The target is a Thoeris anti-defense Tad2 family protein from an unclassified Blautia.

Target sequence: MNIYNAVKQALQEKKVMYRREVAELLGCNIAVVIKPTNSYGCCVIETVRRMEGKWVVEKAGTLWNPTADDLQAEDWTSLE

Starting nanobody, numbered sequentially along the chain: QVQLVESGGGLVQAGGSLRLSCAASGITLPFNLMAWYRQDPGKQRALVARIMSDGSINYDDSVKGRFTISRDNAKNTVHLQMNSLKPEDTAVYYCNAVLMSRASAYWGQGTQVTVSS

The predicted pose of the binder on its target:
């Protein structure tokens, strides 16, 4: 989905969003996601790692500066 | 503009060696992940080797013991030492990098590796 719909869905469903391309490159044990929010003055990046069957936040609160490519991308996916 | 530039590909006889190199420009932050992918005609790119900034490494089973990935975090460079090459190793090899602080991925243009029997 495009970025507009990804942000809208993530806010409505209290989910995060990510680029499918990036998730495929990182594999199944680590991910980087965008948390759409109005609480920090911008959207934020979270890094999560698979540990003992659970996703554990490894780093949070990094400010997200979208590129022109990010704004035009159509491989945005919204997940929990 | 971030660019990845591969070098070191070419033609080699079976049993020979090649060293692929990939250099990044337009960015000073170290990548969280650098990798080599291969693409066979008519197929999707497949992982060959991956190295994380913490030094952890993954290889495809078909290249374990023959290929060695290494990186220089300060220079944002990655290398693939390819030993005991087989005709089955013939493919276009792509450099890949991920920067998690930007949630972004980068690809090189590819370098041809051809292994003659």

All structures and binding changes described here come from computational prediction, not from measurement.

The first candidate carries L33Y in the binder's CDR1, and computed binding goes down. Leu33 rests against the target's Leu26, whereas with tyrosine the binder cannot be placed with confidence. The larger ring may fit poorly beside that leucine, and the edit is dropped.

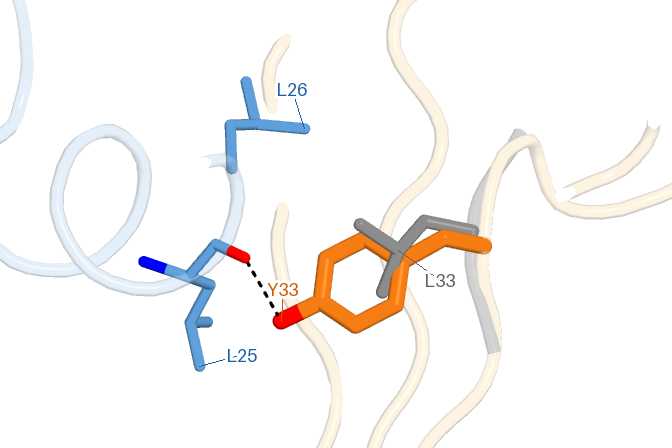
L33Y near the target's Leu25 and Leu26, with the old side chain in gray, the new one in orange and target residues in blue. Only one of the repeated predictions is pictured each time, with dashes for its possible hydrogen bonds; the text follows the consensus of the predictions, so the two can differ.

With S53D in CDR2, predicted affinity is about the same. Neither serine nor aspartate keeps hold of any target residue, so the added charge appears to lack a partner in this pose. The starting nanobody remains the best design so far.

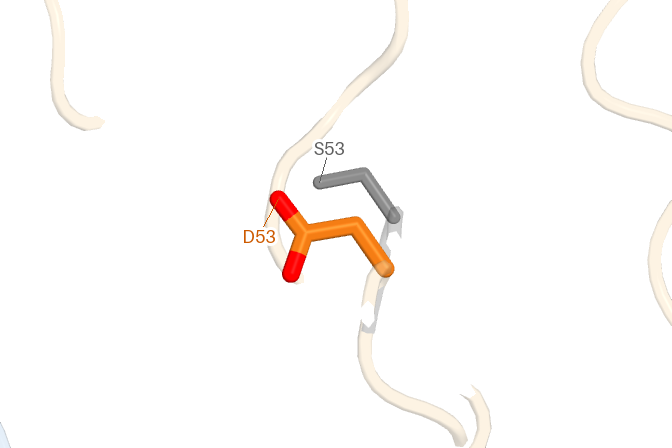
S53D, with no target residue close enough to be drawn.

R50L, also in CDR2, sends computed binding sharply down. Arg50 donates a hydrogen bond to the backbone of the target's Leu25. Leucine cannot do this, and the variant has no reliable pose, which suggests that the bond helps anchor the binder. Arginine stays.

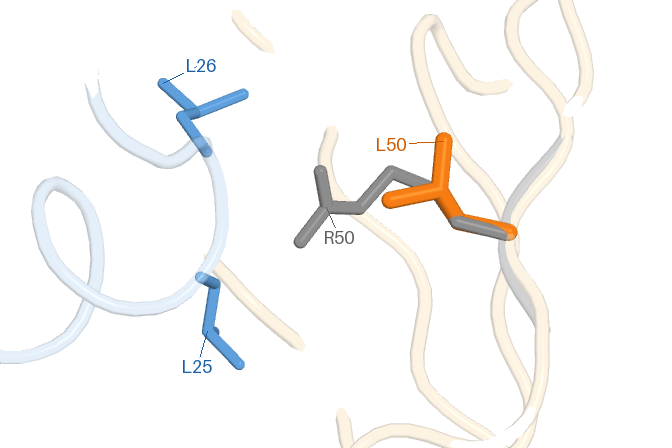
R50L near the target's Leu25 and Leu26, with the variant laid onto the earlier design's pose.

The next candidate pairs L33K in CDR1 with R102L in CDR3, and predicted affinity decreases greatly. Before the edits, Leu33 lies against the target's Leu26 and Arg102 grazes its Ile45 and Trp64; afterward, the placement is uncertain. A charge beside the nonpolar Leu26 is a plausible cause, but the two effects cannot be separated. Neither edit is kept.

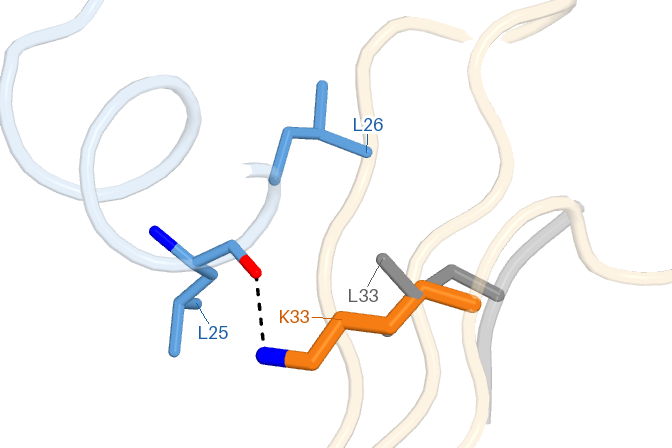
L33K beside the target's Leu25 and Leu26.

When A105L is made in CDR3, computed binding goes down steeply. Ala105 only brushes the target's Glu21, Val22 and Leu25. Leucine might seem suited to this partly nonpolar patch, yet it yields no trustworthy pose, and the contacts do not show why. It is discarded.

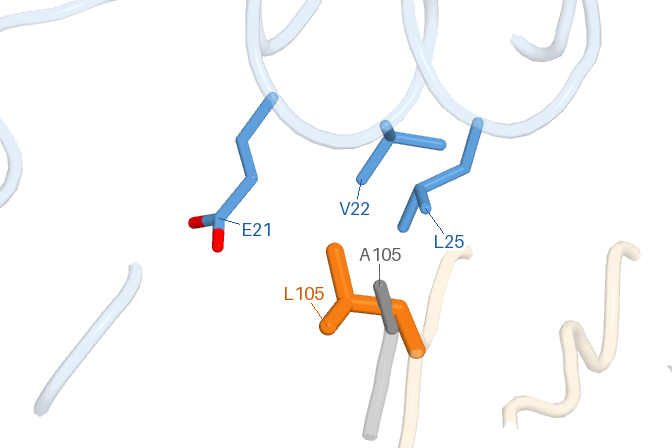
A105L beside the target's Glu21, Val22 and Leu25.

F31E in CDR1, S53D in CDR2 and A105Y in CDR3 arrive together, and predicted affinity increases. Glu31 forms a salt bridge with the target's Lys59, where phenylalanine had no lasting contact. Tyr105 lies across the target's Glu21, Val22 and Leu25 and hydrogen-bonds to its Arg19, while Asp53 still has no partner. The binder gives up Met100's contact with target Thr47 and Trp107's hydrogen bond to target Glu21. No single edit can be credited from this comparison, and all three enter the best design so far.

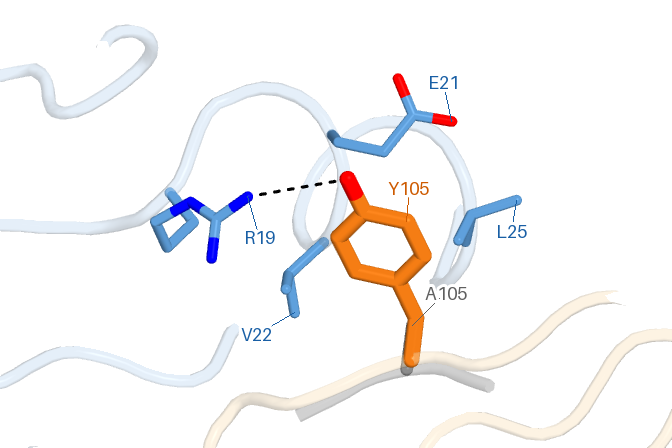
A105Y among the target's Arg19, Glu21, Val22 and Leu25.

Computed binding goes up with L33V. Valine keeps the contact with the target's Leu26, and the binder's Asp53 and Asp54 now form salt bridges with target Arg49, although Asp53 also approaches the like-charged target Glu58. A shorter nonpolar side chain may let CDR2 settle closer, which would also fit the earlier result with bulky tyrosine. Val33 is carried forward.

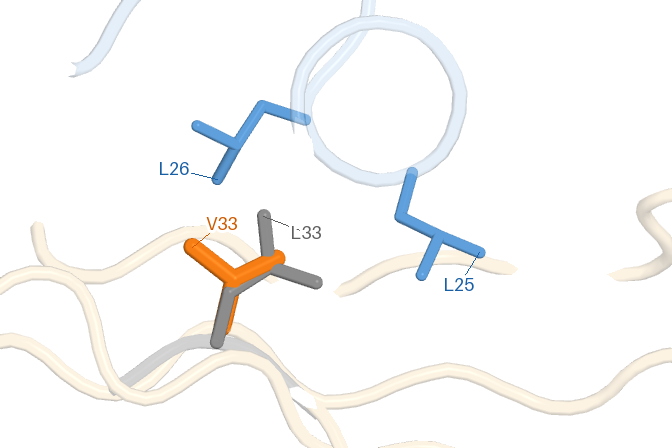
L33V beside the target's Leu25 and Leu26.

S101I in CDR3 leaves predicted affinity essentially unchanged. Serine skims the target's Ile45, and isoleucine extends toward its Thr62 and Trp64 without pressing firmly on anything. The extra nonpolar surface probably remains largely exposed, and Ser101 is retained.

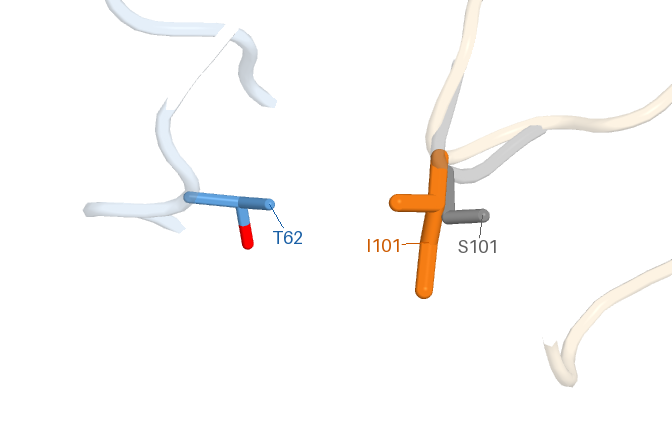
S101I near the target's Thr62.

For the combination of E31D, R50T and D53E, computed binding goes far down. The shorter Asp31 no longer reaches the target's Lys59, and Thr50 merely grazes target Leu25 instead of bonding to its backbone. Glu53 keeps the salt bridge to target Arg49, but the binder's Asp54 loses its own, and several nonpolar contacts shift. Lost reach at positions 31 and 50 is a likely explanation, though neither is isolated here. The set is rejected.

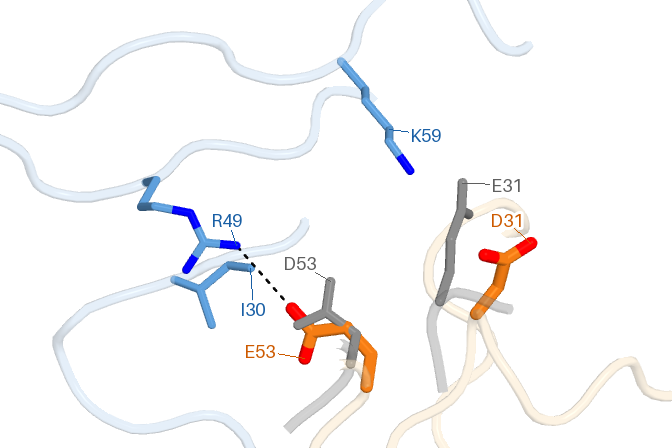
D53E and E31D with the target's Ile30, Arg49 and Lys59.

Predicted affinity decreases with Y105P. Proline still meets the target's Val22 and Leu25, but loses the contact with Glu21 and the hydrogen bond to Arg19. The binder's Ala103 gains a contact with target Val32, apparently too little to replace the broad ring and its hydroxyl. Tyrosine stays.

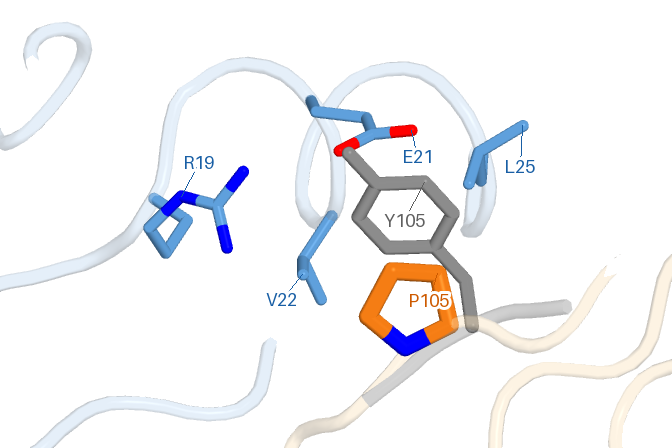
Y105P with the target's Arg19, Glu21, Val22 and Leu25.

Another candidate combines D54H in CDR2 with V98I and R102S in CDR3, and its computed binding goes down. The salt bridges from binder positions 53 and 54 to the target's Arg49 disappear, as does the backbone hydrogen bond that Arg102 has been making to target Trp64. Ile98 covers the target's Leu25 and Leu26 much as valine does. The polar losses seem the likelier cause, and none of these edits is adopted.

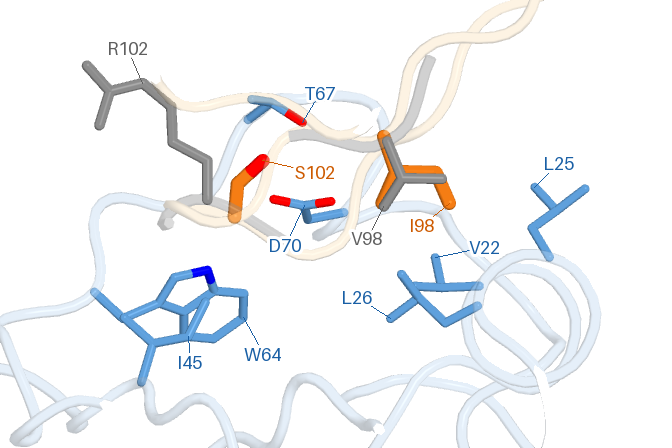
V98I and R102S with the target's Val22, Leu25, Leu26, Ile45, Trp64, Thr67 and Asp70.

V98F makes little difference to predicted affinity. The ring keeps the target's Leu26 and exchanges Leu25 for Val22 and Val32. Around it, the binder's Arg50 and Ala103 gain contacts while Asn96, Met100 and Arg102 lose some. This nonpolar patch seems to accommodate a larger residue by rearranging, with no net benefit, so Val98 remains.

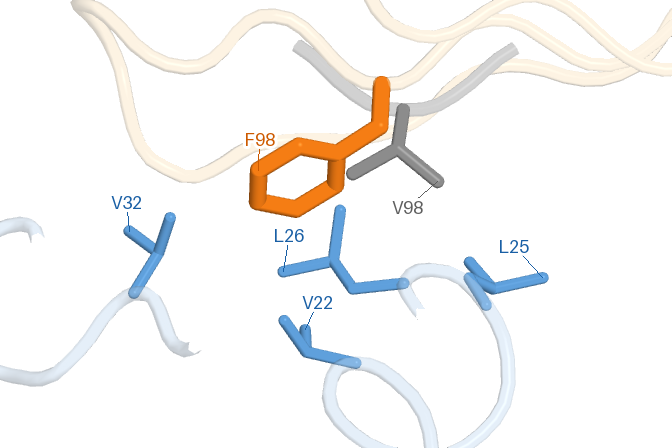
V98F among the target's Val22, Leu25, Leu26 and Val32.

With E31L alone, computed binding goes down. Leucine cannot pair with the target's Lys59 and finds no other partner. The salt bridges from the binder's Asp53 and Asp54 to target Arg49 vanish too, suggesting that Glu31 helps hold this whole charged edge in place. Glutamate is kept.

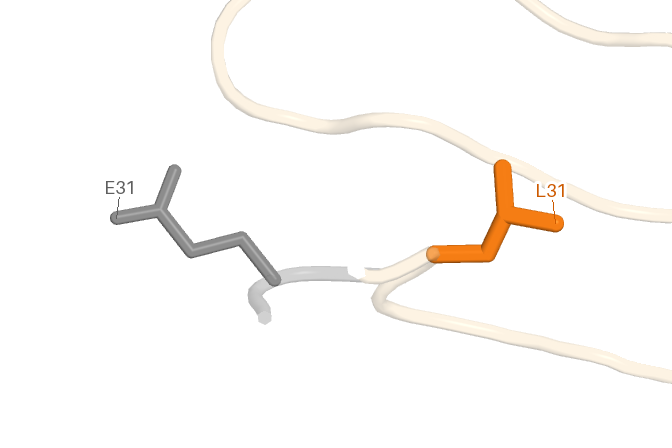
E31L, with the old binder laid onto the new pose and no target residue close enough to be drawn.

S101G and A103D together in CDR3 bring a large decrease in predicted affinity. Gly101 brushes the target's Ile45 as serine does. Ala103 sits lightly among mostly nonpolar target residues, including Val22, Val32, Ile34 and Trp64; aspartate there presses on Val32 and comes near the target's negative Asp70. Hydrogen bonds from the binder's Arg102 and Tyr105 are also lost. Repulsion and a partly buried charge are plausible causes, although glycine's flexibility may contribute. Both edits are dropped.

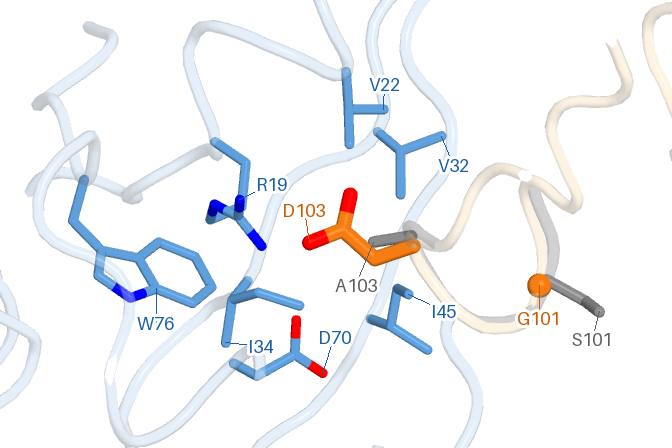
A103D and S101G with the target's Arg19, Val22, Val32, Ile34, Ile45, Asp70 and Trp76.

The pair M52L in CDR2 and M100L in CDR3 increases predicted affinity. Each leucine keeps its methionine's current partners on the target: Ile30 for position 52, and Leu26, Ile30 and Val32 for position 100. The binder's Arg50 now also leans on target Leu26, and Asp54 lies more closely against target Arg49. Branched, less flexible side chains may fit this surface more snugly, though either edit could be responsible. Both join the best design so far.

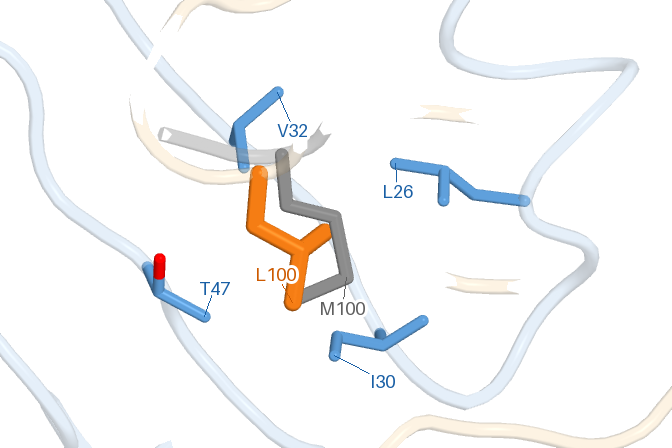
M100L with the target's Leu26, Ile30, Val32 and Thr47.

After S56T in CDR2, computed binding holds about steady. Serine has no persistent contact, and threonine only just reaches the target's Asn29. The position appears peripheral, and the edit is not taken up.

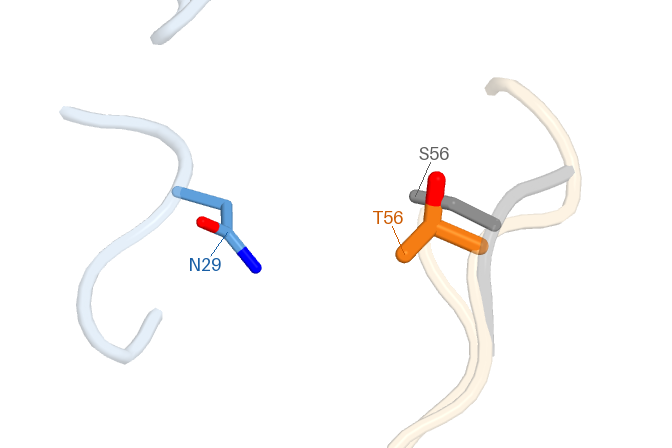
S56T near the target's Asn29.

Predicted affinity hardly moves with D54Q. Glutamine still lies against the target's Arg49 and replaces the salt bridge with hydrogen bonds to Arg49 and the target's Glu58. A neutral amide that can both donate and accept seems a fair substitute for the charge, but Asp54 stays.

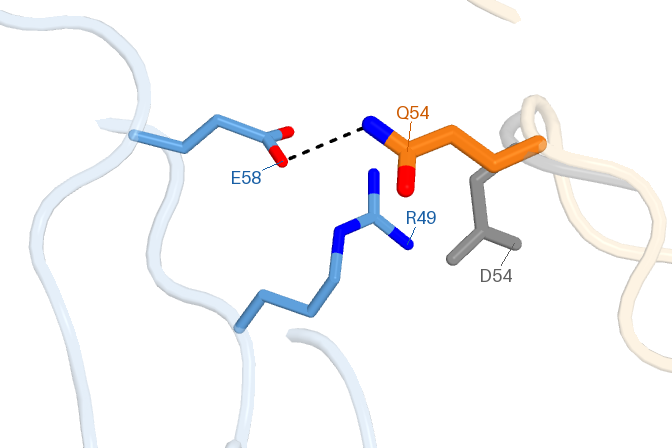
D54Q with the target's Arg49 and Glu58.

L29G in CDR1 makes computed binding go up. Neither residue has a stable contact with the target. Elsewhere, the binder's Ala103 settles against target Ile45, and Arg102 loses its backbone hydrogen bond to target Trp64. These changes do not clearly explain the gain, though glycine may allow the loop a more favorable shape. The edit is carried forward.

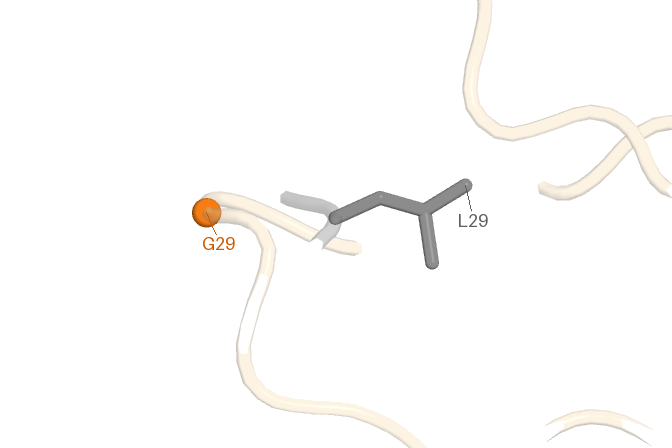
L29G, with the old binder laid onto the new pose and no target residue close enough to be drawn.

With Y105V, predicted affinity decreases. By this stage Tyr105 no longer bonds to the target's Arg19, but it still spans Glu21, Val22 and Leu25, of which valine keeps only Leu25. The binder's Asn96 and Ala103 also lose contacts, while Arg102 gains hydrogen bonds to target Trp64 and Asn65. Together with the leucine and proline results, this suggests that the ring's broad coverage matters even without its hydrogen bond. Tyrosine is retained.

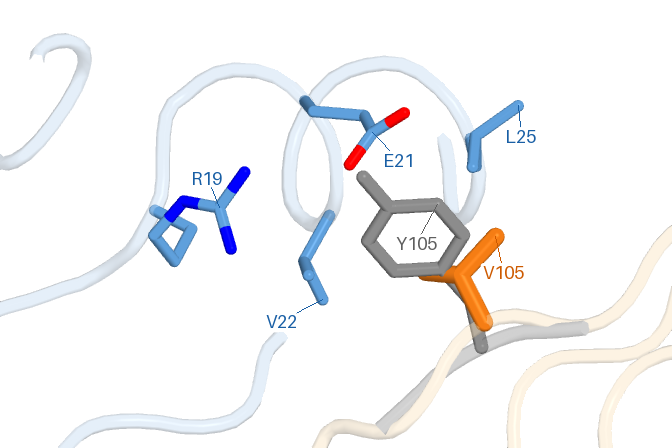
Y105V with the target's Arg19, Glu21, Val22 and Leu25.

The best design overall carries L29G, F31E, L33V, M52L, S53D, M100L and A105Y. Its modelled interface is confident, and its predicted affinity is far higher than that of the starting nanobody.

Final sequence: QVQLVESGGGLVQAGGSLRLSCAASGITGPENVMAWYRQDPGKQRALVARILDDGSINYDDSVKGRFTISRDNAKNTVHLQMNSLKPEDTAVYYCNAVLLSRASYYWGQGTQVTVSS

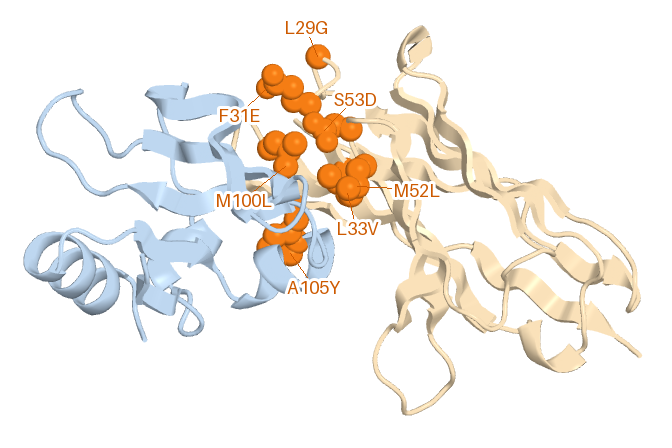
The whole final complex, with the target in pale blue, the binder in pale orange and the side chains that differ from the start as orange spheres.

The predictions favor a binder that covers the target's helical Val22, Leu25 and Leu26 and the neighboring strand residues Ile30 and Val32. On the binder, this means a compact valine at 33, a nonpolar residue at 98, leucines at 52 and 100 (tested only as a pair) and a broad tyrosine at 105, with Tyr37, Asn96 and Trp107 surrounding the target's Leu25.

Around that core, the predictions favor polar side chains with enough reach. The binder's Arg50 bonds to the backbone of target Glu24 and Leu25, its Glu31 pairs with target Lys59, and its Asp53 and Asp54 face target Arg49, with glutamine serving about as well at 54. Glycine is preferred at binder position 29 for reasons that remain unclear, while the modest changes tried alone at 56 and 101 offer nothing.

The edits to avoid, by these predictions, are a bulky ring at binder position 33, leucine at 31 or 50, and leucine, proline or valine at 105. Lysine at 33, shortened side chains at 31 and 50, and an acid at 103 near the target's Asp70 are also suspect, although each appears only alongside other edits.